The target is biliverdin-producing heme oxygenase from Rhodospirillaceae.

Target sequence: MATVPLSELHARLRLATKALHHLLDHHPVVAPLVRDDLTLEHYGDALAALHGIYAPLEAGIDDFLKTTPGLFDYHPRRKLPALQDDLARLGRRPGSRQLDYSAPTTIPELVSVLYTVEGTTLGGQHILRCLRQRAFDNLPMRFFNGYGEQTAARWSEFLAFADRVCPPADHRLAEEAAVALFQGVKTYLDG

Starting minibinder sequence: MDAEEILEELSDELFNKFMRIIRNADVDESFDEVYEKFMEELGDDFSGFSRDDYRKLYDLFAI

In silico complex, binder last:
């Protein structure tokens, strides 16, 4: 009884996005974040790219949730302010480029966007701990700190929400939307 | 221990070694295969959490 099995929805999302997730982890914008030769210039470039991804993603989440009050409390999960703070402390500005994606108009599409933004907080814990092993002085890391000790709880709460609102009939739609979103992010990072 | 406690208490060095193996794992690689690679990297001087504790991390982070 030490572990709870993955839900069918979670298992489908994980499997469907695994290959793209691997490509994103090894992308030239992202891969240096876990390496010992990271420079401050590349760190700032990565944060600027992440700002261009999170600004439109969170706008789409906000727009959807305005029409469905009480569905999901995204406010404590907002990540764009942390990116803005980190960039400001580096003396950097957000880039003008933003991810071009189809904002969610259905529940399964919302679940897919949330899967993407919330899943990033897990990978962010690895990046955070790699950054802490560097000899950077006072590196701004608010974005990668994410939820800190609440990381597992926030992830579990999202998964429970996703299971409640996305019945088996909608699993294929959520899966397809997540794959399209991951591909869009990869295309954006490619330049 | 639960995953939150493990995440708070596990050293950054051990956490990063384990996560690197997960990050590089093939799609069909199991926890047992990941853990075996981790233990091979650590050798005899392992001073961390139990196999069950690492399974909880794997279940959380093998996304």
């Amino acid at each position: 009884m030490a572990t709870v099995p993955l839900s069918e929805l979670h298992a489908r999302l994980r499997l469907a996005t695994k290959a793209l997730h691997h490509l994103l982890d090894h992308h030239p914008v992202v891969a240096p974040l876990v390496r010992d030769d990271l420079t401050l210039e590349h760190y700032g470039d990565a944060l600027a790219a992440l700002h261009g991804i999170y600004a439109p993603l969170e706008a789409g989440i906000d727009d959807f949730l305005k029409t469905t009050p009480g569905l999901f409390d995204y406010h404590p999960r907002r990540k764009l302010p942390a990116l803005q703070d980190d960039l400001a402390r580096l003396g950097r500005r957000p880039g003008s480029r933003q991810l071009d994606y189809s904002a969610p108009t259905t529940i399964p599409e919302l679940v897919s966007v949330l899967y993407t933004v919330e899943g990033t907080t897990l990978g962010g814990q690895h990046i955070l701990r790699c950054l802490r092993q560097r000899a950077f002085d006072n590196l701004p890391m608010r974005f990668f700190n994410g939820y800190g000790e609440q990381t597992a709880a926030r992830w579990s709460e999202f998964l429970a929400f996703a299971d409640r609102v996305c019945p088996p009939a909608d699993h294929r739609l959520a899966e397809e939307a997540a794959v399209a979103l991951f591909q869009g992010v990869k295309t954006y990072l490619d330049g | 221990m639960d995953a939150e406690e493990i995440l708070e208490e596990l050293s950054d060095e051990l956490f990063n070694k384990f996560m690197r193996i997960i990050r590089n794992a093939d799609v069909d690689e199991s926890f047992d295969e990941v853990y075996e690679k981790f233990m091979e990297e650590l050798g005899d001087d392992f001073s961390g959490f139990s196999r069950d504790d690492y399974r909880k991390l794997y279940d959380l982070f093998a996304i």

All structures here are computed rather than measured, as is every verdict on whether a change strengthens binding, weakens it or leaves it alone.

## Step 1: positions 20 and 55

Changing the binder's R to V at position 20 and R to E at position 55 is predicted to destabilize the complex. Position 20, in helix 2, only grazes the target's H126 with either side chain. In helix 4, R55 brushes the target's T3, while E55 has no lasting partner. Such faint contacts do not explain the loss, and the starting design remains the current lead.

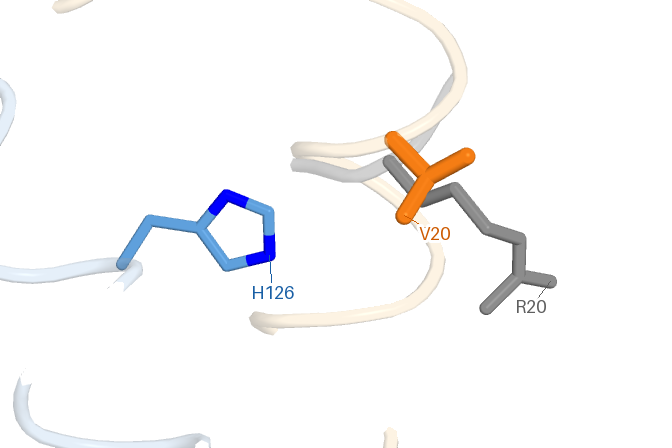
R to V at position 20 near the target's H126, with the old side chain in gray, the new one in orange and target residues in blue. Here and below, any dashes link polar atoms that lie close in one sampled model; the text follows the consensus of the predictions, so the two can differ.

## Step 2: positions 16 and 59

With N to D at position 16 and D to M at position 59, the prediction is a strongly destabilized complex, and neither is kept. N16, in helix 2, lies against the target's H126, R129 and C130 and hydrogen-bonds to Q133 and the R129 backbone. D59 merely skims the target's T3. The variant cannot be placed reliably, but one suspect is that aspartate, unlike asparagine, has no side-chain NH to donate to a backbone carbonyl.

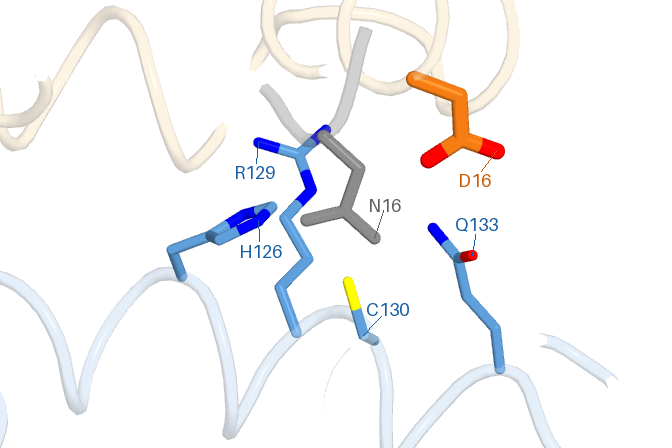
N to D at position 16, with the target's H126, R129, C130 and Q133.

## Step 3: positions 15 and 59

F to Q at position 15, together with D to N at position 59, is predicted to destabilize the complex severely. The ring of F15 rests on the target's Q125, H126 and R129, whereas D59 is peripheral. No dependable binding geometry emerges for the variant. A polar glutamine probably replaces that broad, flat surface poorly, and the current lead stands.

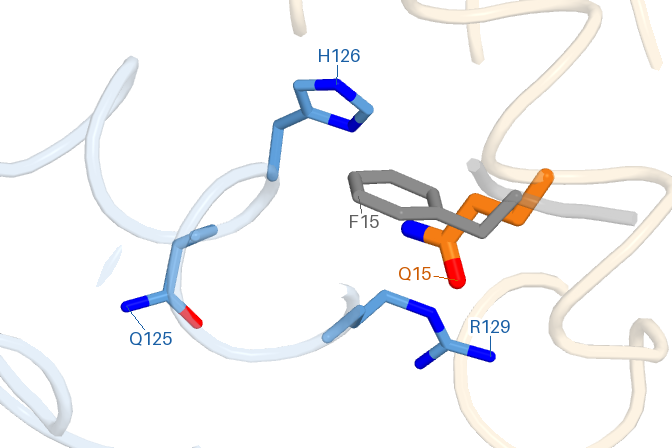
F to Q at position 15, beside the target's Q125, H126 and R129.

## Step 4: positions 15 and 20

Pairing F to Q at position 15 with R to Y at position 20 is also predicted to destabilize the complex greatly. The model again cannot settle on a bound arrangement, and both substitutions are dropped. R20 had little contact to lose. Two large losses now share Q15, which points toward the missing ring, although that substitution is never tested alone.

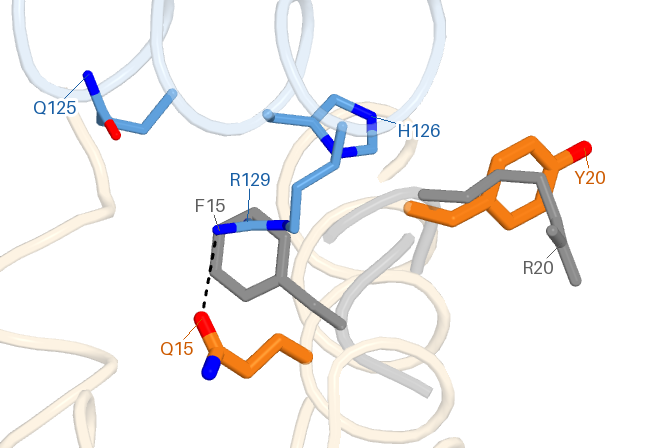
F to Q at position 15 and R to Y at position 20, with the target's Q125, H126 and R129.

## Step 5: positions 62 and 63

At the binder's C-terminus, A to D at position 62 and I to Y at position 63 are predicted to stabilize the complex. A62 offered only a backbone hydrogen bond to the target's R14, while D62 lies against R14 and forms salt bridges with it and the target's K18.

Y63 retains the isoleucine's packing on the target's G119, L122 and W155 and extends it to H21 and G123. It hydrogen-bonds to H21 and both glycine backbones, and through its own backbone to Y115. Glycines leave room for a ring and expose their backbone, which plausibly suits tyrosine. Elsewhere, the binder's L10 gains a backbone hydrogen bond to the target's R129, and its L60 loses contact with W155. The two substitutions share the credit and enter the current lead.

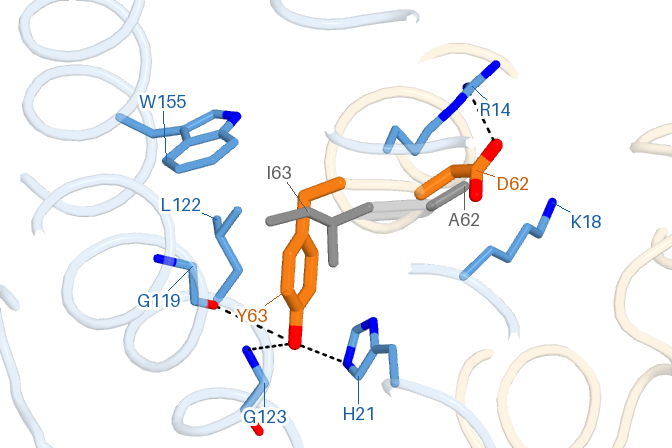
A to D at position 62 and I to Y at position 63, among the target's R14, K18, H21, G119, L122, G123 and W155.

## Step 6: positions 16 and 20

A large destabilization is predicted for N to Y at position 16 with R to S at position 20. The variant has no trustworthy placement and is discarded. Since R20 scarcely meets the target, the likelier cause is position 16, where a bulky ring may be unable to reproduce asparagine's hydrogen bonds to the target's R129 and Q133.

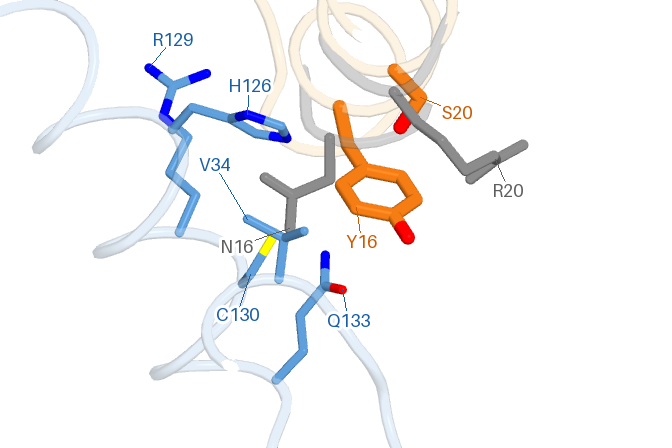
N to Y at position 16 and R to S at position 20, with the target's V34, H126, R129, C130 and Q133.

## Step 7: positions 23 and 62

R to K at position 23 and D to S at position 62 are together predicted to destabilize the complex. R23, in helix 2, forms a salt bridge and a hydrogen bond with the target's D25, and also contacts H26 and V34. K23 still touches D25 but trades the rest for packing and a hydrogen bond with H126. S62 gives up the salt bridges to the target's R14 and K18, while the binder's D59 gains a backbone hydrogen bond to R14. Either site could account for the loss, and the current lead is unchanged.

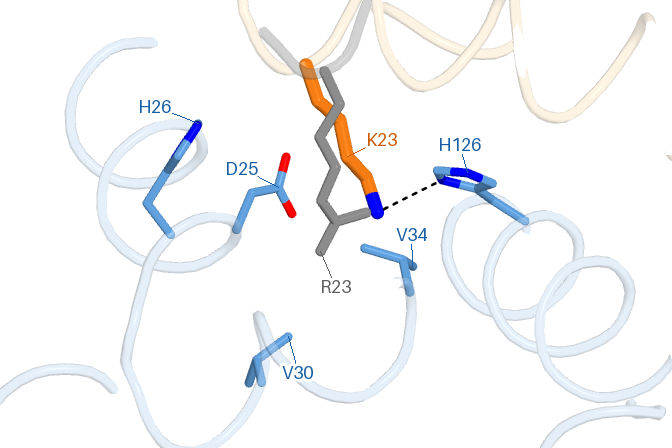
R to K at position 23, with the target's D25, H26, V30, V34 and H126.

## Step 8: positions 22 and 23

Combining I to K at position 22 with R to K at position 23 is predicted to stabilize the complex. Neither side chain at position 22 makes steady contact with the target. K23 again lies against the target's D25 and H126 and hydrogen-bonds to H126, this time keeping the backbone bond to H26. The binder's N24 regains a hydrogen bond to H26, while its D62 loses the salt bridge to K18.

Both substitutions join the current lead. K23 has now appeared in a loss and a gain, so its value may depend on the accompanying change.

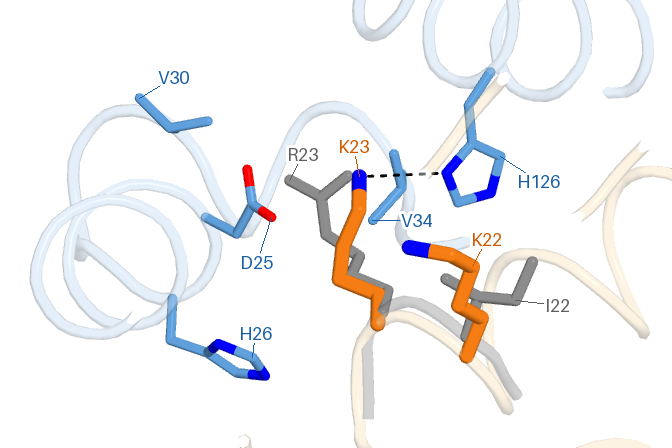
I to K at position 22 and R to K at position 23, with the target's D25, H26, V30, V34 and H126.

## Step 9: positions 20 and 60

The complex is predicted to be destabilized by R to K at position 20 with L to R at position 60. K20 grazes the target's H126 just as arginine did. L60, in helix 4, sits on the target's nonpolar L122 and A152, and R60 exchanges that packing for a hydrogen bond to Q125. The binder's L7 also loses its packing on R129. A charged side chain seems a poor match for this hydrophobic patch, and the pair is not kept.

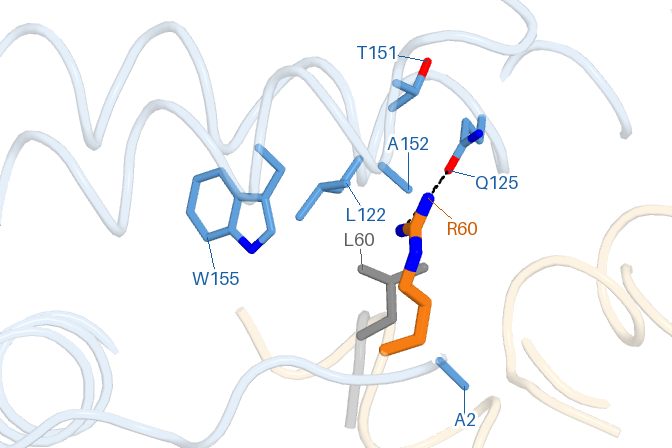
L to R at position 60, with the target's A2, L122, Q125, T151, A152 and W155.

## Step 10: positions 23 and 24

K to M at position 23 and N to L at position 24 are predicted to destabilize the complex sharply. M23 keeps the backbone bond to the target's H26 and reaches V34, but leaves D25 and H126. L24 cannot make asparagine's side-chain hydrogen bond and hardly meets H26. This patch of aspartate and histidines appears to prefer polar partners, so K23 and N24 stay.

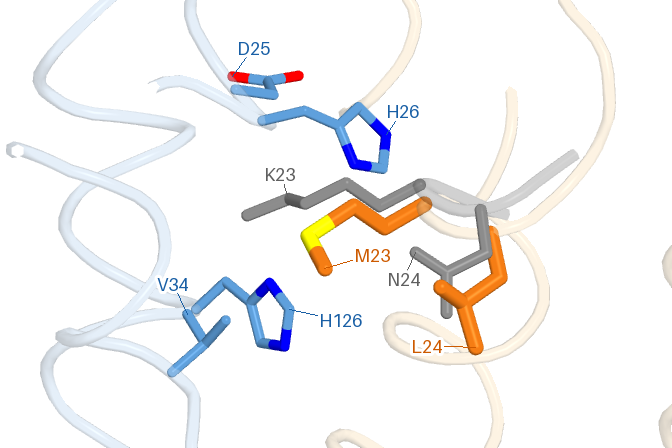
K to M at position 23 and N to L at position 24, near the target's D25, H26, V34 and H126.

## Step 11: positions 15 and 23

For F to M at position 15 with K to P at position 23, the model predicts a heavily destabilized complex. Both original residues lean on the target's H126, and the variant yields no credible bound structure. Methionine lacks the flat ring, while proline lacks lysine's amine and can distort a helix. Either might be responsible, and neither is carried forward.

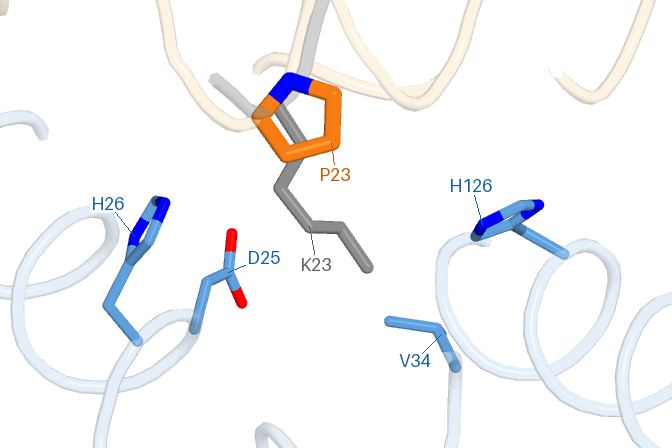
K to P at position 23, with the target's D25, H26, V34 and H126.

## Step 12: positions 46 and 62

F to Y at position 46 and D to S at position 62 are predicted to leave the complex about as stable as before. Position 46, in a loop, has no steady target contact either way. S62 keeps the backbone hydrogen bond to the target's R14 but loses the packing and salt bridge, and the binder's N24 loses its bond to H26. The salt bridge therefore looks dispensable here. In step 7, by comparison, serine cost a second salt bridge too. The current lead is retained.

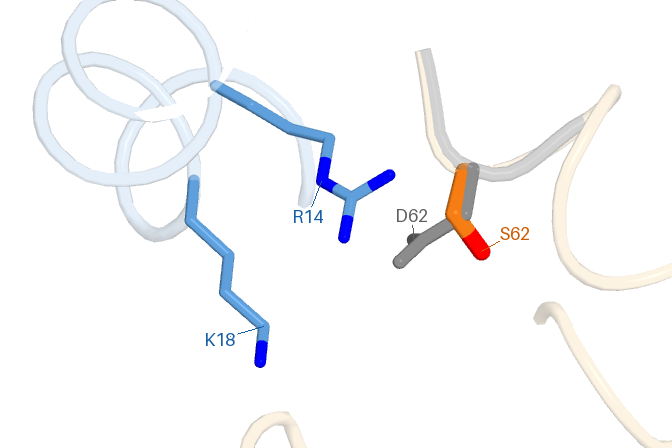
D to S at position 62, beside the target's R14 and K18.

## Step 13: positions 12 and 60

Introducing D to P at position 12 and L to A at position 60 is predicted to destabilize the complex drastically. D12, in helix 2, forms salt bridges with the target's R129 and R132 and touches Q133. Proline removes that charge, while alanine shortens the side chain covering the target's L122 and A152. With no reliable placement and two contact sites altered, the blame cannot be divided. Both are dropped.

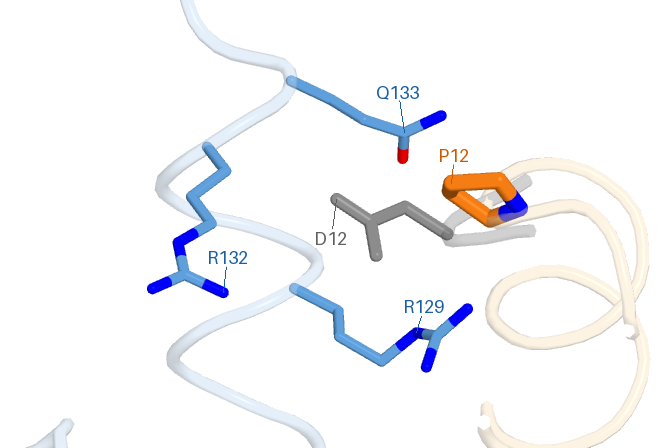
D to P at position 12, with the target's R129, R132 and Q133.

## Step 14: positions 4 and 16

E to W at position 4, alongside N to Y at position 16, is predicted to destabilize the complex greatly. In helix 1, W4 extends the glutamate's contact with the target's A152 to L122 and T151. Y16, however, touches only the target's C130, losing the hydrogen bonds to R129 and Q133. The binder's L7 and D12 also stop packing on R129. As in step 6, tyrosine seems to disrupt this cluster, and the current lead holds.

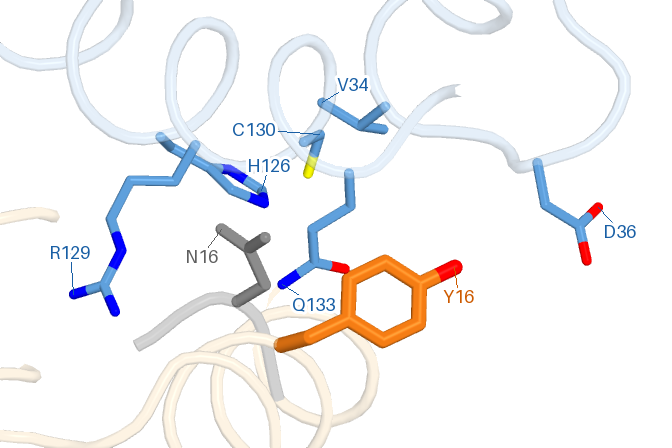
N to Y at position 16, with the target's V34, D36, H126, R129, C130 and Q133.

## Step 15: positions 20 and 62

Strong destabilization is predicted when R to A at position 20 accompanies D to L at position 62. Position 20 remains marginal. L62 leaves the target's R14 for H21, Y115 and G119, the site used by the binder's Y63, which loses its hydrogen bond to H21 and its packing on L122. Leucine may compete with its neighbor in a way that small, polar serine and aspartate do not. The variant is set aside.

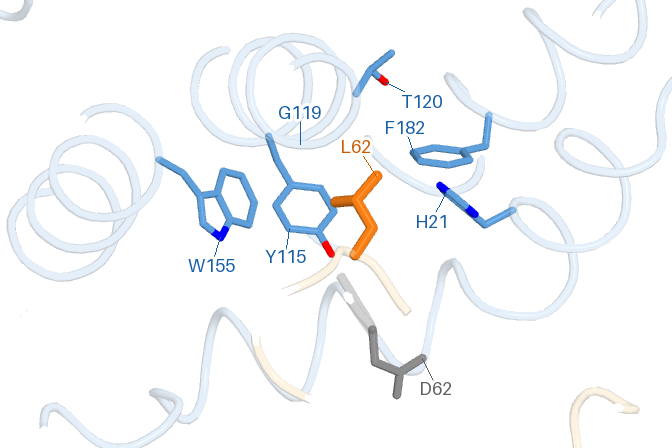
D to L at position 62, with the old binder laid onto the new pose and the target's H21, Y115, G119, T120, W155 and F182 drawn.

## Step 16: positions 8 and 10

E to K at position 8 and L to I at position 10 are predicted to stabilize the complex. E8, in helix 1, holds a negative charge close to the target's E149, whereas K8 rests against that residue without the like-charge conflict. The loop residue at position 10 only brushes the target's R129, before and after. Relief of repulsion is the likeliest explanation, though it is not isolated, and both substitutions are kept.

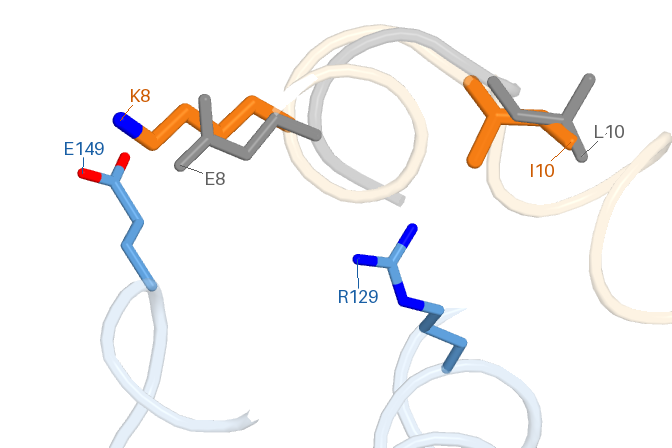
E to K at position 8 and L to I at position 10, with the target's R129 and E149.

## The final design

The best design overall comes from step 16 and carries K8, I10, K22, K23, D62 and Y63. It is predicted to form a far more stable complex than the starting design, with a confidently modelled interface.

Final sequence: MDAEEILKEISDELFNKFMRIKKNADVDESFDEVYEKFMEELGDDFSGFSRDDYRKLYDLFDY

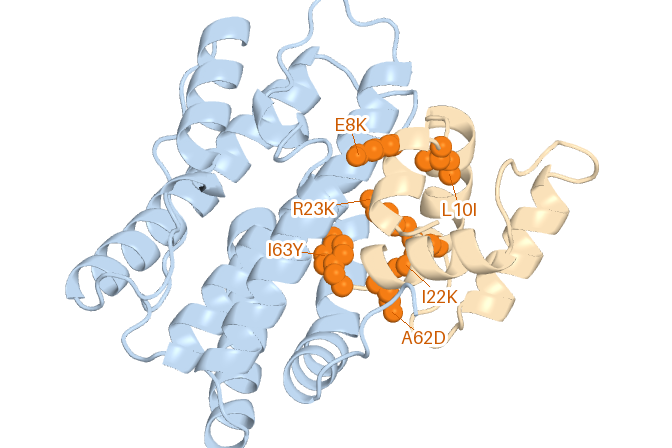
The final complex, with the target in pale blue, the binder in pale orange and side chains that differ from the start as orange spheres.

## What this target wants

Because every step changes two residues, the preferences at single positions are inferences. Along the target helix bearing H126 and R129, the predictions favor an acidic residue at binder position 12, an aromatic ring at 15 and asparagine's compact hydrogen-bonding amide at 16. Nearby, they favor polar residues at binder positions 23 and 24, facing the target's D25, H26 and H126.

At the binder's C-terminus, they favor leucine at 60 on the target's L122 and A152, a small polar or acidic residue at 62 beside R14, and tyrosine at 63 between H21, G119, G123 and W155. At binder position 8, lysine is preferred to an acid facing the target's E149.

The predictions argue against proline at binder positions 12 and 23, aspartate or tyrosine at 16, and a charged or shortened side chain at 60. They also disfavor hydrophobic replacements at 23, 24 and 62. Every variant that replaces the binder's R20 fares worse too, so it is prudent to keep it, although its slight contact offers no explanation.